The target is an archaeal mannose-6-phosphate isomerase type II C-terminal domain-containing protein.

Target sequence: MKIIDKPWGREISLFNNGHVRAKIIEINPGQKLSLQYHNKKIEFLAWIDGSGEIILGNKKRAYNKDTDNKGVMIFPKTRHRFMSTKTEKVRYLELSVGSDLDIIRIEDNYGRINE

Starting nanobody, numbered sequentially along the chain: QVQLVESGGGLVQAGGSLRLSCAASGSTSGILLMGWYRQAPGKQRELVAAITIGGDAWYADSVKGRFTISRDNAKNTVYLQMNSLKPGDTAVYYCNLIQFVRVRVNSYWGQGTQVTVSS

This is the structural model for those sequences.
């Protein structure tokens, strides 16, 4: 288990075999992750606790206890961004399949466009 | 605990087809992903195809368009249909299952099934 601190919160690595990764993502209150997409990687997200929002493509939707039914799939080339609410952190499981280098950042509040 | 049993490997001529099966048994709640990996002699094990619990598939570039992963939820079984086989597909194929239960991720492997493609 490996914990990686980020400007917006932290990642808790639960599993990584070089092809498939599982992490818990924690987003501190009032924070948002980069707007990004992947060329080939797919991701599956499962809500754990807290409240946030997700941008998927051109849609913004709430991400919380009441709105997460069967998880969220992120397909290749779909723009996406995760955010906490102003007052609550949000936590979710992220399962990804493909290269962990497959990230194209479009916008980043923390200056990480080329990371 | 989860047990995985692969079947369907064998010897086939180039251009032929094989269908691999992987049956999961035991404590199978919380499945996130099932997949097929392969390992040729002297090479690292590589992910070939994976399918999420929701039925969405991922494929390595080397097999895209030739291989199809599918699942039968009633039998807890995943399949790999391998068409237009090439000698470079020769490897031991391993089934893998990723499970998320009680905030833990478990990974289980089958014993593997040999696929040999002759020219």
């Amino acid at each position: 288990m490996k914990i990686i601190d980020k400007p917006w919160g932290r990642e808790i690595s639960l599993f990584n075999n070089g092809h498939v990764r599982a992490k818990i993502i924690e987003i501190n209150p009032g924070q948002k992750l980069s707007l990004q997409y992947h060329n080939k990687k797919i991701e599956f997200l499962a809500w754990i606790d807290g409240s946030g929002e997700i941008i998927l493509g051109n849609k913004k939707r709430a991400y919380n206890k009441d709105t997460d039914n069967k998880g969220v799939m992120i397909f290749p080339k779909t723009r996406h961004r995760f955010m906490s609410t102003k007052t609550e952190k949000v936590r979710y499981l992220e399962l990804s399949v493909g290269s962990d280098l497959d990230i194209i950042r479009i916008e980043d509040n923390y200056g990480r466009i080329n990371e | 605990q989860v047990q995985l049993v692969e079947s369907g490997g064998g010897l086939v001529q180039a251009g032929g087809s094989l269908r691999l099966s992987c049956a999961a048994s035991g404590s199978t709640s919380g499945i996130l992903l099932m997949g097929w990996y392969r390992q040729a002699p002297g090479k690292q094990r590589e992910l070939v195809a994976a399918i999420t619990i929701g039925g969405d598939a991922w494929y390595a570039d080397s097999v895209k368009g030739r291989f199809t992963i599918s699942r039968d939820n009633a039998k807890n079984t995943v399949y790999l249909q391998m068409n237009s086989l090439k000698p470079g597909d020769t490897a031991v194929y391993y089934c893998n299952l990723i499970q998320f239960v009680r905030v833990r991720v478990n990974s289980y492997w089958g014993q593997g099934t040999q696929v040999t493609v002759s020219s």

All structures and binding effects described here are computed, not measured.

Round 1 makes the swap L32V in CDR1, and predicted binding is far weaker. The nanobody's L32 rests against target F44, L93 and L95, while the valine variant cannot be placed on the target with confidence. Valine is also hydrophobic, but it is shorter and branches next to the backbone, so it probably falls short of this nonpolar patch. The starting design remains the incumbent.

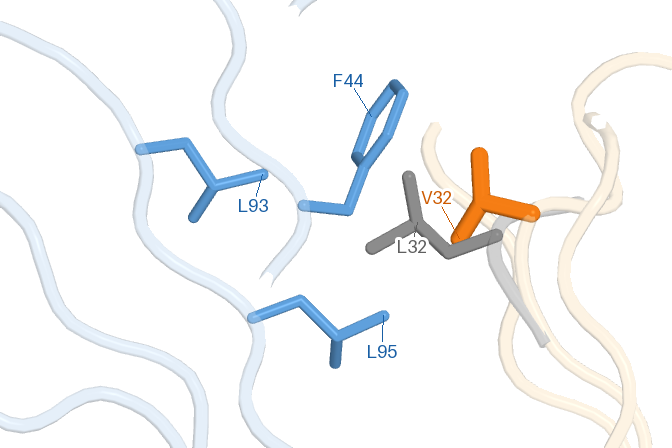
L32V laid onto the earlier pose near target F44, L93 and L95, with the old side chain gray, the new one orange and target residues blue. These views use one predicted model apiece and draw its polar contacts as dashes; the discussion ignores those that don't recur across predictions.

Round 2 tries V103G in CDR3, which leaves predicted binding about the same. V103 only grazes target L14 and I24, and glycine still brushes L14. Nearby, the nanobody's V105 loses its contact with target A22. The side chain at 103 appears to contribute little, and the swap is not kept.

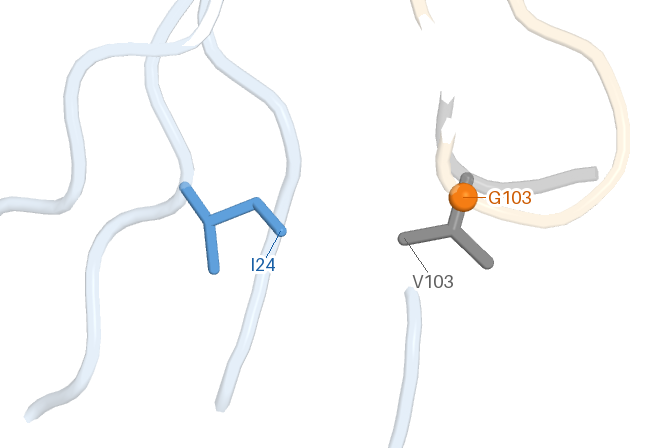
V103G beside target I24.

F100L, in round 3, is strongly disfavored by the calculation. F100 of CDR3 lies against target L93, and with leucine there the model finds no reliable binding mode. Hydrophobicity alone is evidently not enough: the broad, flat ring may cover this part of the strand surface in a way that a branched chain cannot.

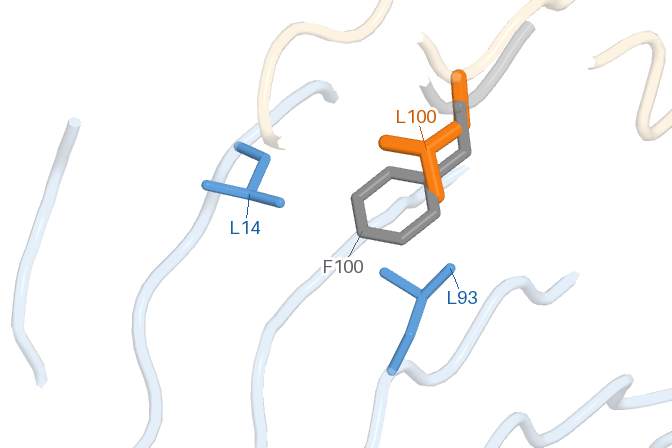
F100L with target L14 and L93.

Round 4 combines W58D, R104N and V105A, and ranks far worse. In the incumbent, W58 of CDR2 covers target I42, V97 and G98, V105 meets target L14, F15 and A22, and R104 has no lasting contact. The variant's placement is uncertain. Putting a charge against nonpolar residues at 58 and trimming the side chain at 105 could both be costly, but their effects cannot be separated.

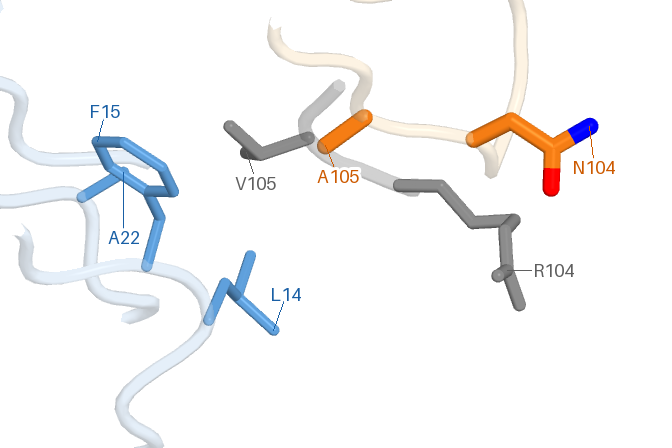
V105A and R104N laid onto the earlier pose, with target L14, F15 and A22.

In round 5, A50I, D56M and V105Y together are predicted to diminish binding sharply. A50 lightly touches target V97, D56 lies along target M73 and F75, and V105 sits against target L14, F15 and A22. All three replacements are larger, and no dependable complex emerges. Crowding is a plausible cause, though it cannot be pinned on any one position.

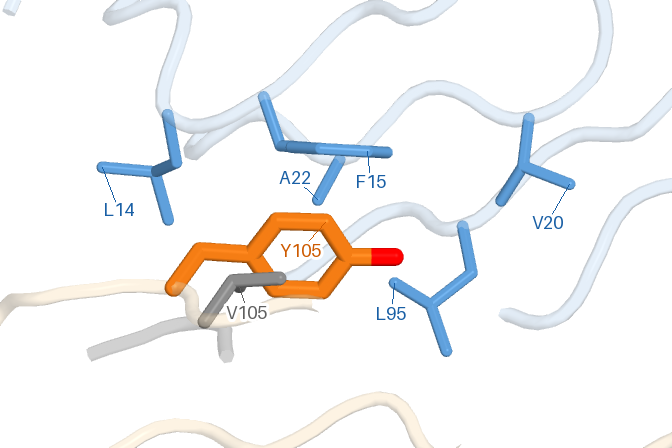
V105Y with target L14, F15, V20, A22 and L95.

Round 6 brings T52M in CDR2, which is predicted to boost binding. Threonine reaches only target M73, whereas methionine keeps that contact and extends to I42, F44, L95 and V97. A long, flexible, nonpolar side chain seems to fill hydrophobic space that the short, partly polar threonine leaves open. Elsewhere, the nanobody's L33 loses target V97 and its V105 loses target A22. The T52M design becomes the incumbent.

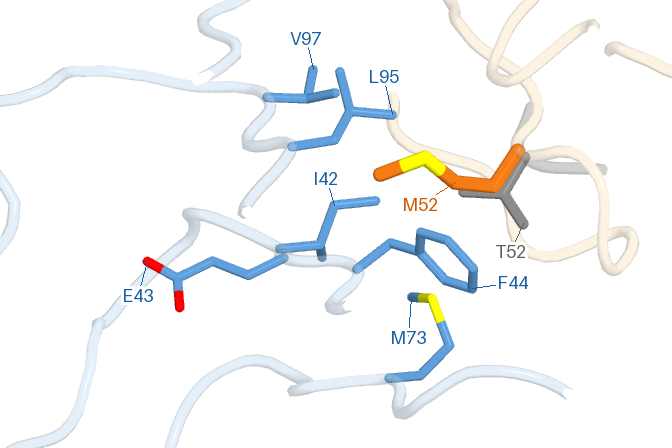
T52M among target I42, F44, M73, L95 and V97.

With L33F in round 7, the design is predicted to bind much worse. L33 of CDR1 is tucked against target V20 and L95, and the phenylalanine variant has no trustworthy position on the target. The space here may be too tight for a rigid aromatic ring.

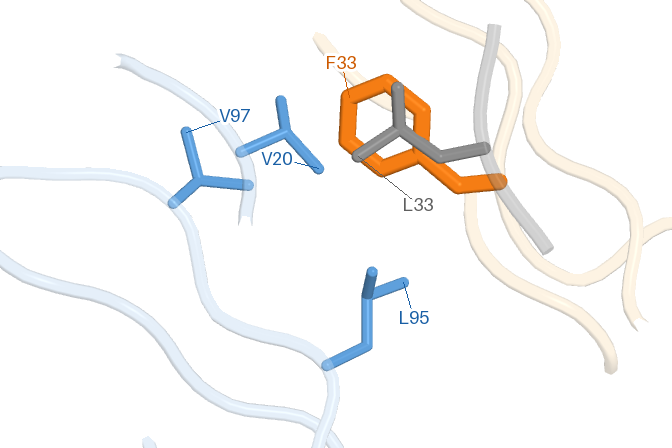
L33F near target V20, L95 and V97.

Round 8 pairs L33F with D56I and W58F, and predicted binding is far weaker. The swaps disturb the residues facing target V20 and L95 (position 33), M73 and F75 (56), and I42, V97 and G98 (58), and the model cannot settle on a complex. Since L33F causes a large drop by itself, this says little about the two CDR2 swaps except that they do not rescue it.

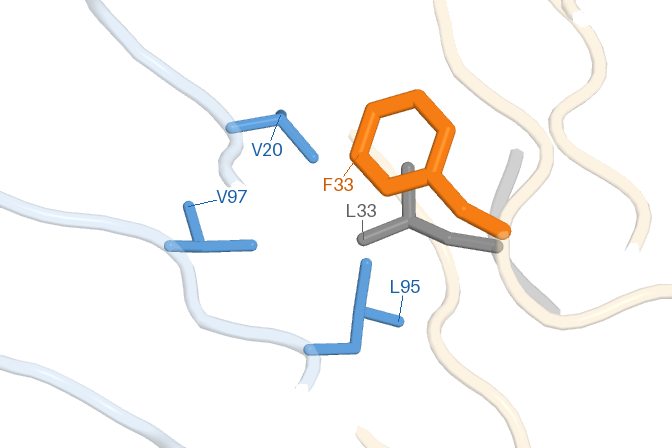
L33F, one of the round's three swaps, with target V20, L95 and V97.

Round 9 tests L33M, and the ranking is essentially unchanged. Methionine touches target V20 and L95 just as leucine does. The nanobody's R45 gains a backbone hydrogen bond to target H19 and its V105 regains target A22, while its M52 loses target F44. Methionine is close to leucine in volume and can bend to fit, which may be why it is tolerated where phenylalanine is not. The incumbent keeps L33.

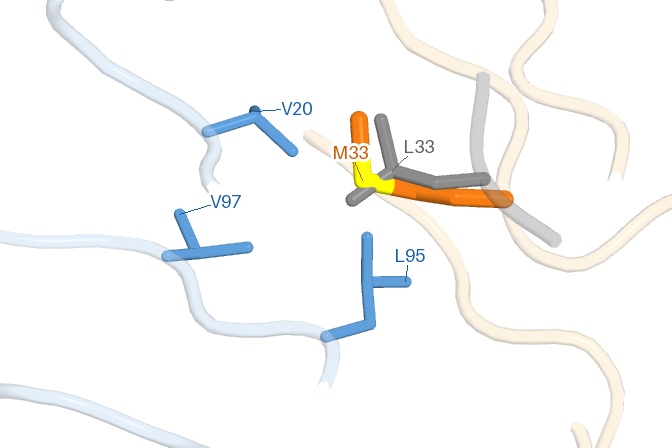
L33M beside target V20, L95 and V97.

W58V, the swap in round 10, ranks worse. Valine still touches target I42 and V97 but no longer reaches G98. Glycine has no side chain, so a flat indole can lie close to the backbone there, and the smaller valine probably leaves that surface uncovered. W58 stays.

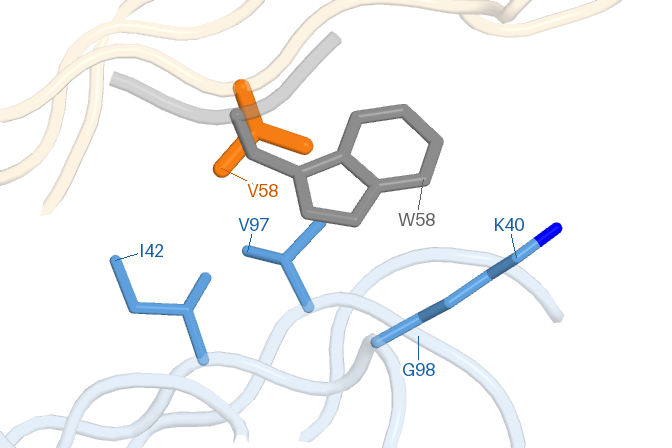
W58V with target K40, I42, V97 and G98.

Round 11 introduces L32A, L33I and V105T, a set the calculation strongly disfavors. L32 touches target L93 and L95, but alanine holds no stable contact. Position 33 moves from target V20 and L95 to L95 and V97. T105 keeps target F15 and trades nonpolar contact with L14 for a hydrogen bond to its backbone.

The changes spread to other nanobody residues: M52 loses target L95 and V97, F100 shifts from target L93 to A22, and A50 and I98 pick up target V97 and V20, respectively. The lost contacts at 32 fit the need for reach suggested by L32V, although no swap is isolated here.

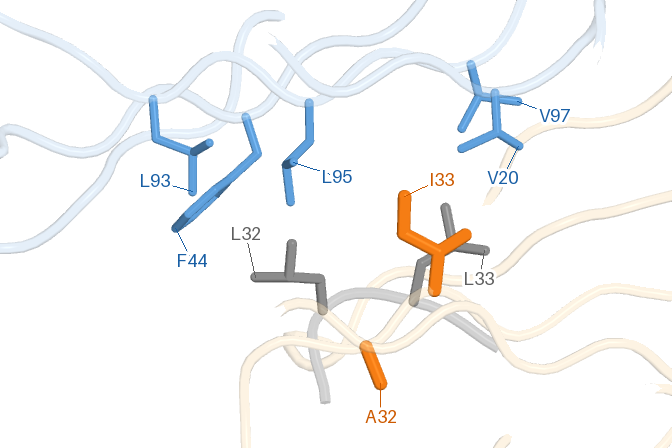
L33I and L32A with target V20, F44, L93, L95 and V97.

Round 12 applies L33A, M52Q and F100L, and the result is predicted to bind far worse. In the incumbent, L33 meets target V20 and L95, M52 spans target I42, F44, M73, L95 and V97, and F100 touches target L14 and L93. No convincing arrangement is found for the variant. F100L was already very costly alone, and shrinking 33 or putting a polar amide in the hydrophobic site at 52 may add to the loss.

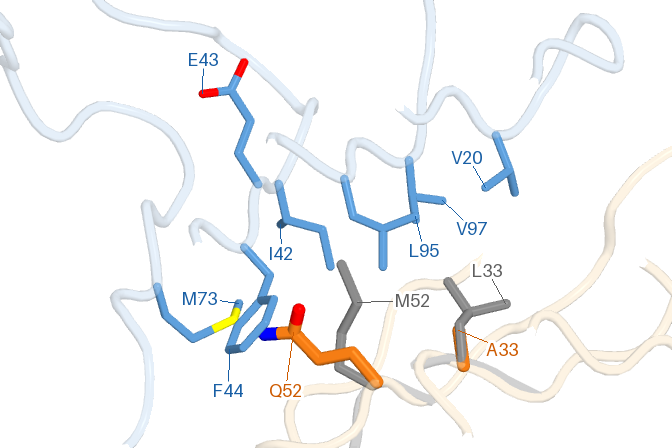
M52Q and L33A laid onto the earlier pose, with target V20, I42, F44, M73, L95 and V97.

Round 13 combines L32W, M52F and I98Q, and predicted binding is stronger. Where L32 touched target L93 and L95, tryptophan keeps L95 and reaches V20 and A22 instead of L93. F52 meets the same target residues as methionine, now with a rigid ring. Q98 in CDR3 retains isoleucine's contact with target F15 and adds V20.

Around them, the nanobody's W58 gains a hydrogen bond to the backbone of target K40, A50 gains target V97, L33 exchanges target L95 for V97, and I53 loses target F44. The two rings may cover the nonpolar strands more fully, but the credit belongs to the set as a whole. All three swaps pass into the new incumbent.

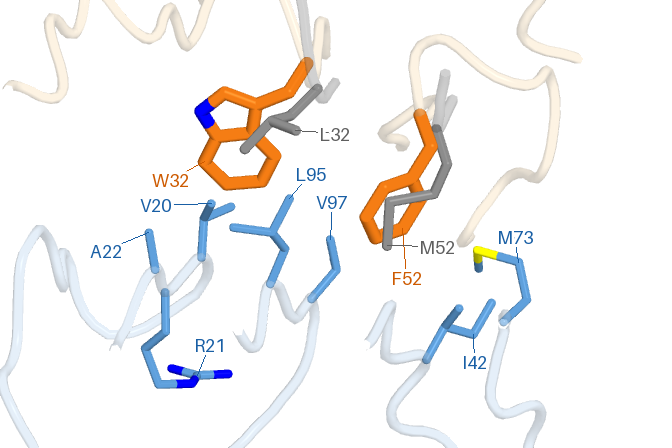
M52F and L32W against target V20, A22, I42, M73, L95 and V97.

F52Y, D56E and A57L, made together in round 14, rank much worse. F52 is surrounded by target I42, F44, M73, L95 and V97, D56 lies beside target M73 and F75, and A57 just skims target I42. How the variant would sit is unresolved. A tyrosine hydroxyl could be hard to bury among these nonpolar side chains, but the added bulk at 56 or 57 could also be responsible.

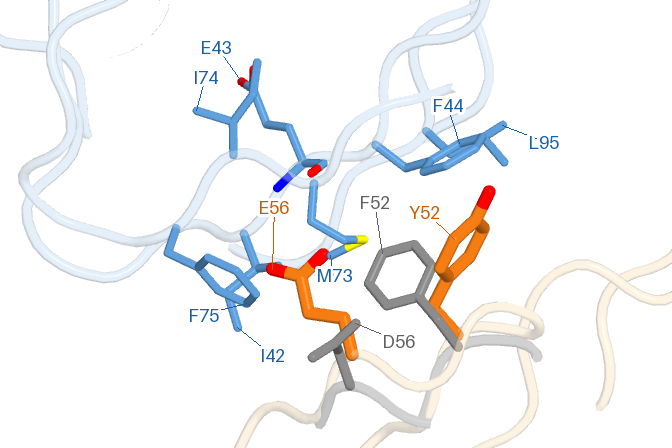
F52Y and D56E laid onto the earlier pose, with target I42, F44, M73, F75 and L95.

In round 15, L33N, F100Y and S107L are predicted to diminish binding greatly. L33 contacts target V20 and V97, F100 target L93 and L95, and S107 target F15. The calculation yields no credible complex after the swaps. Two of them bring polar groups to hydrophobic surfaces, where shedding water is costly, and the third enlarges a small residue. Any of these might account for the drop.

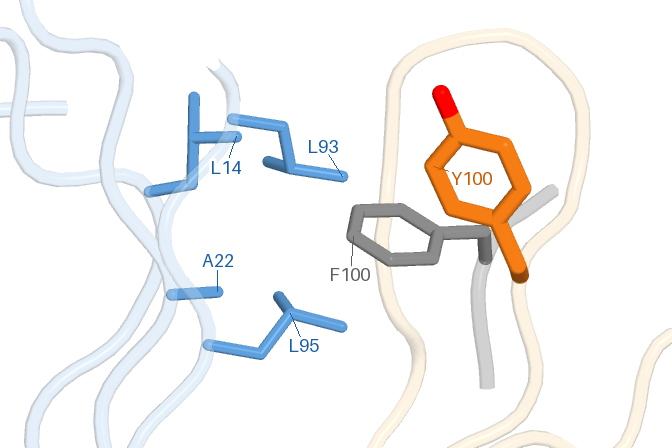
F100Y laid onto the earlier pose, near target L14, A22, L93 and L95.

Round 16 makes the swaps F52T, W58V and Q98I, and the calculation heavily disfavors them. Positions 52 and 98 return to their starting residues, removing the ring in the target's I42, F44, M73, L95 and V97 cluster and the glutamine beside target F15 and V20. Valine replaces the tryptophan that covers target I42, V97 and G98 and hydrogen bonds to the K40 backbone. The variant cannot be docked reliably. The result agrees with the earlier preference for large side chains at 52 and 58, and suggests that W32 cannot make up for these combined changes.

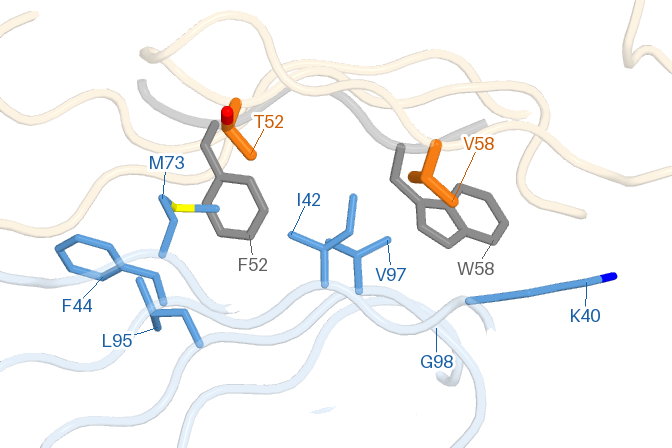
W58V and F52T with target K40, I42, F44, M73, L95, V97 and G98.

The best design overall is the incumbent from round 13, which differs from the start by L32W, T52F and I98Q. It is predicted to bind far better than the starting nanobody, and its interface is modelled with confidence.

Final sequence: QVQLVESGGGLVQAGGSLRLSCAASGSTSGIWLMGWYRQAPGKQRELVAAIFIGGDAWYADSVKGRFTISRDNAKNTVYLQMNSLKPGDTAVYYCNLQQFVRVRVNSYWGQGTQVTVSS

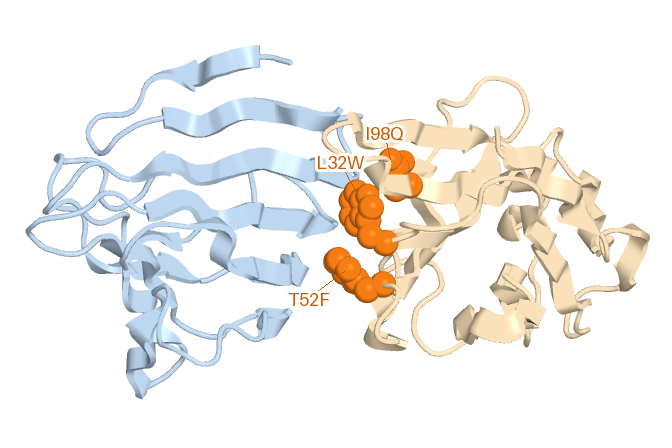
The final complex, with the target pale blue, the nanobody pale orange and the side chains that differ from the start as orange spheres.

For this target, the predictions favor broad hydrophobic coverage of the strand surface, carried by nanobody positions 32, 33, 52, 58 and 100. Position 52 prefers a large nonpolar side chain, methionine or phenylalanine, to fill the space among target I42, F44, M73, L95 and V97. Position 32 appears to need at least leucine's reach toward target L95, and is tryptophan in the best design. Position 33, against target V20, suits a medium-sized chain such as leucine or methionine. Tryptophan is favored at 58, over target I42, V97 and G98, and phenylalanine at 100, against target L93 and L95.

Around this core, the best model places nanobody Q98, V105 and S107 against target F15, and D56 along target M73 and F75. The framework adds a hydrogen bond from Y37 to target N17, contacts from Y37 and L47 to target H19, and a salt bridge from D61 to target K40, though no round tests these. Position 103 seems to matter little.

The calculations argue most directly against shrinking 32, 58 or 100, and against phenylalanine at 33. They also disfavor polar replacements at the core positions and added bulk at 50, 56, 57, 105 or 107, but that evidence comes only from combined swaps and is less certain.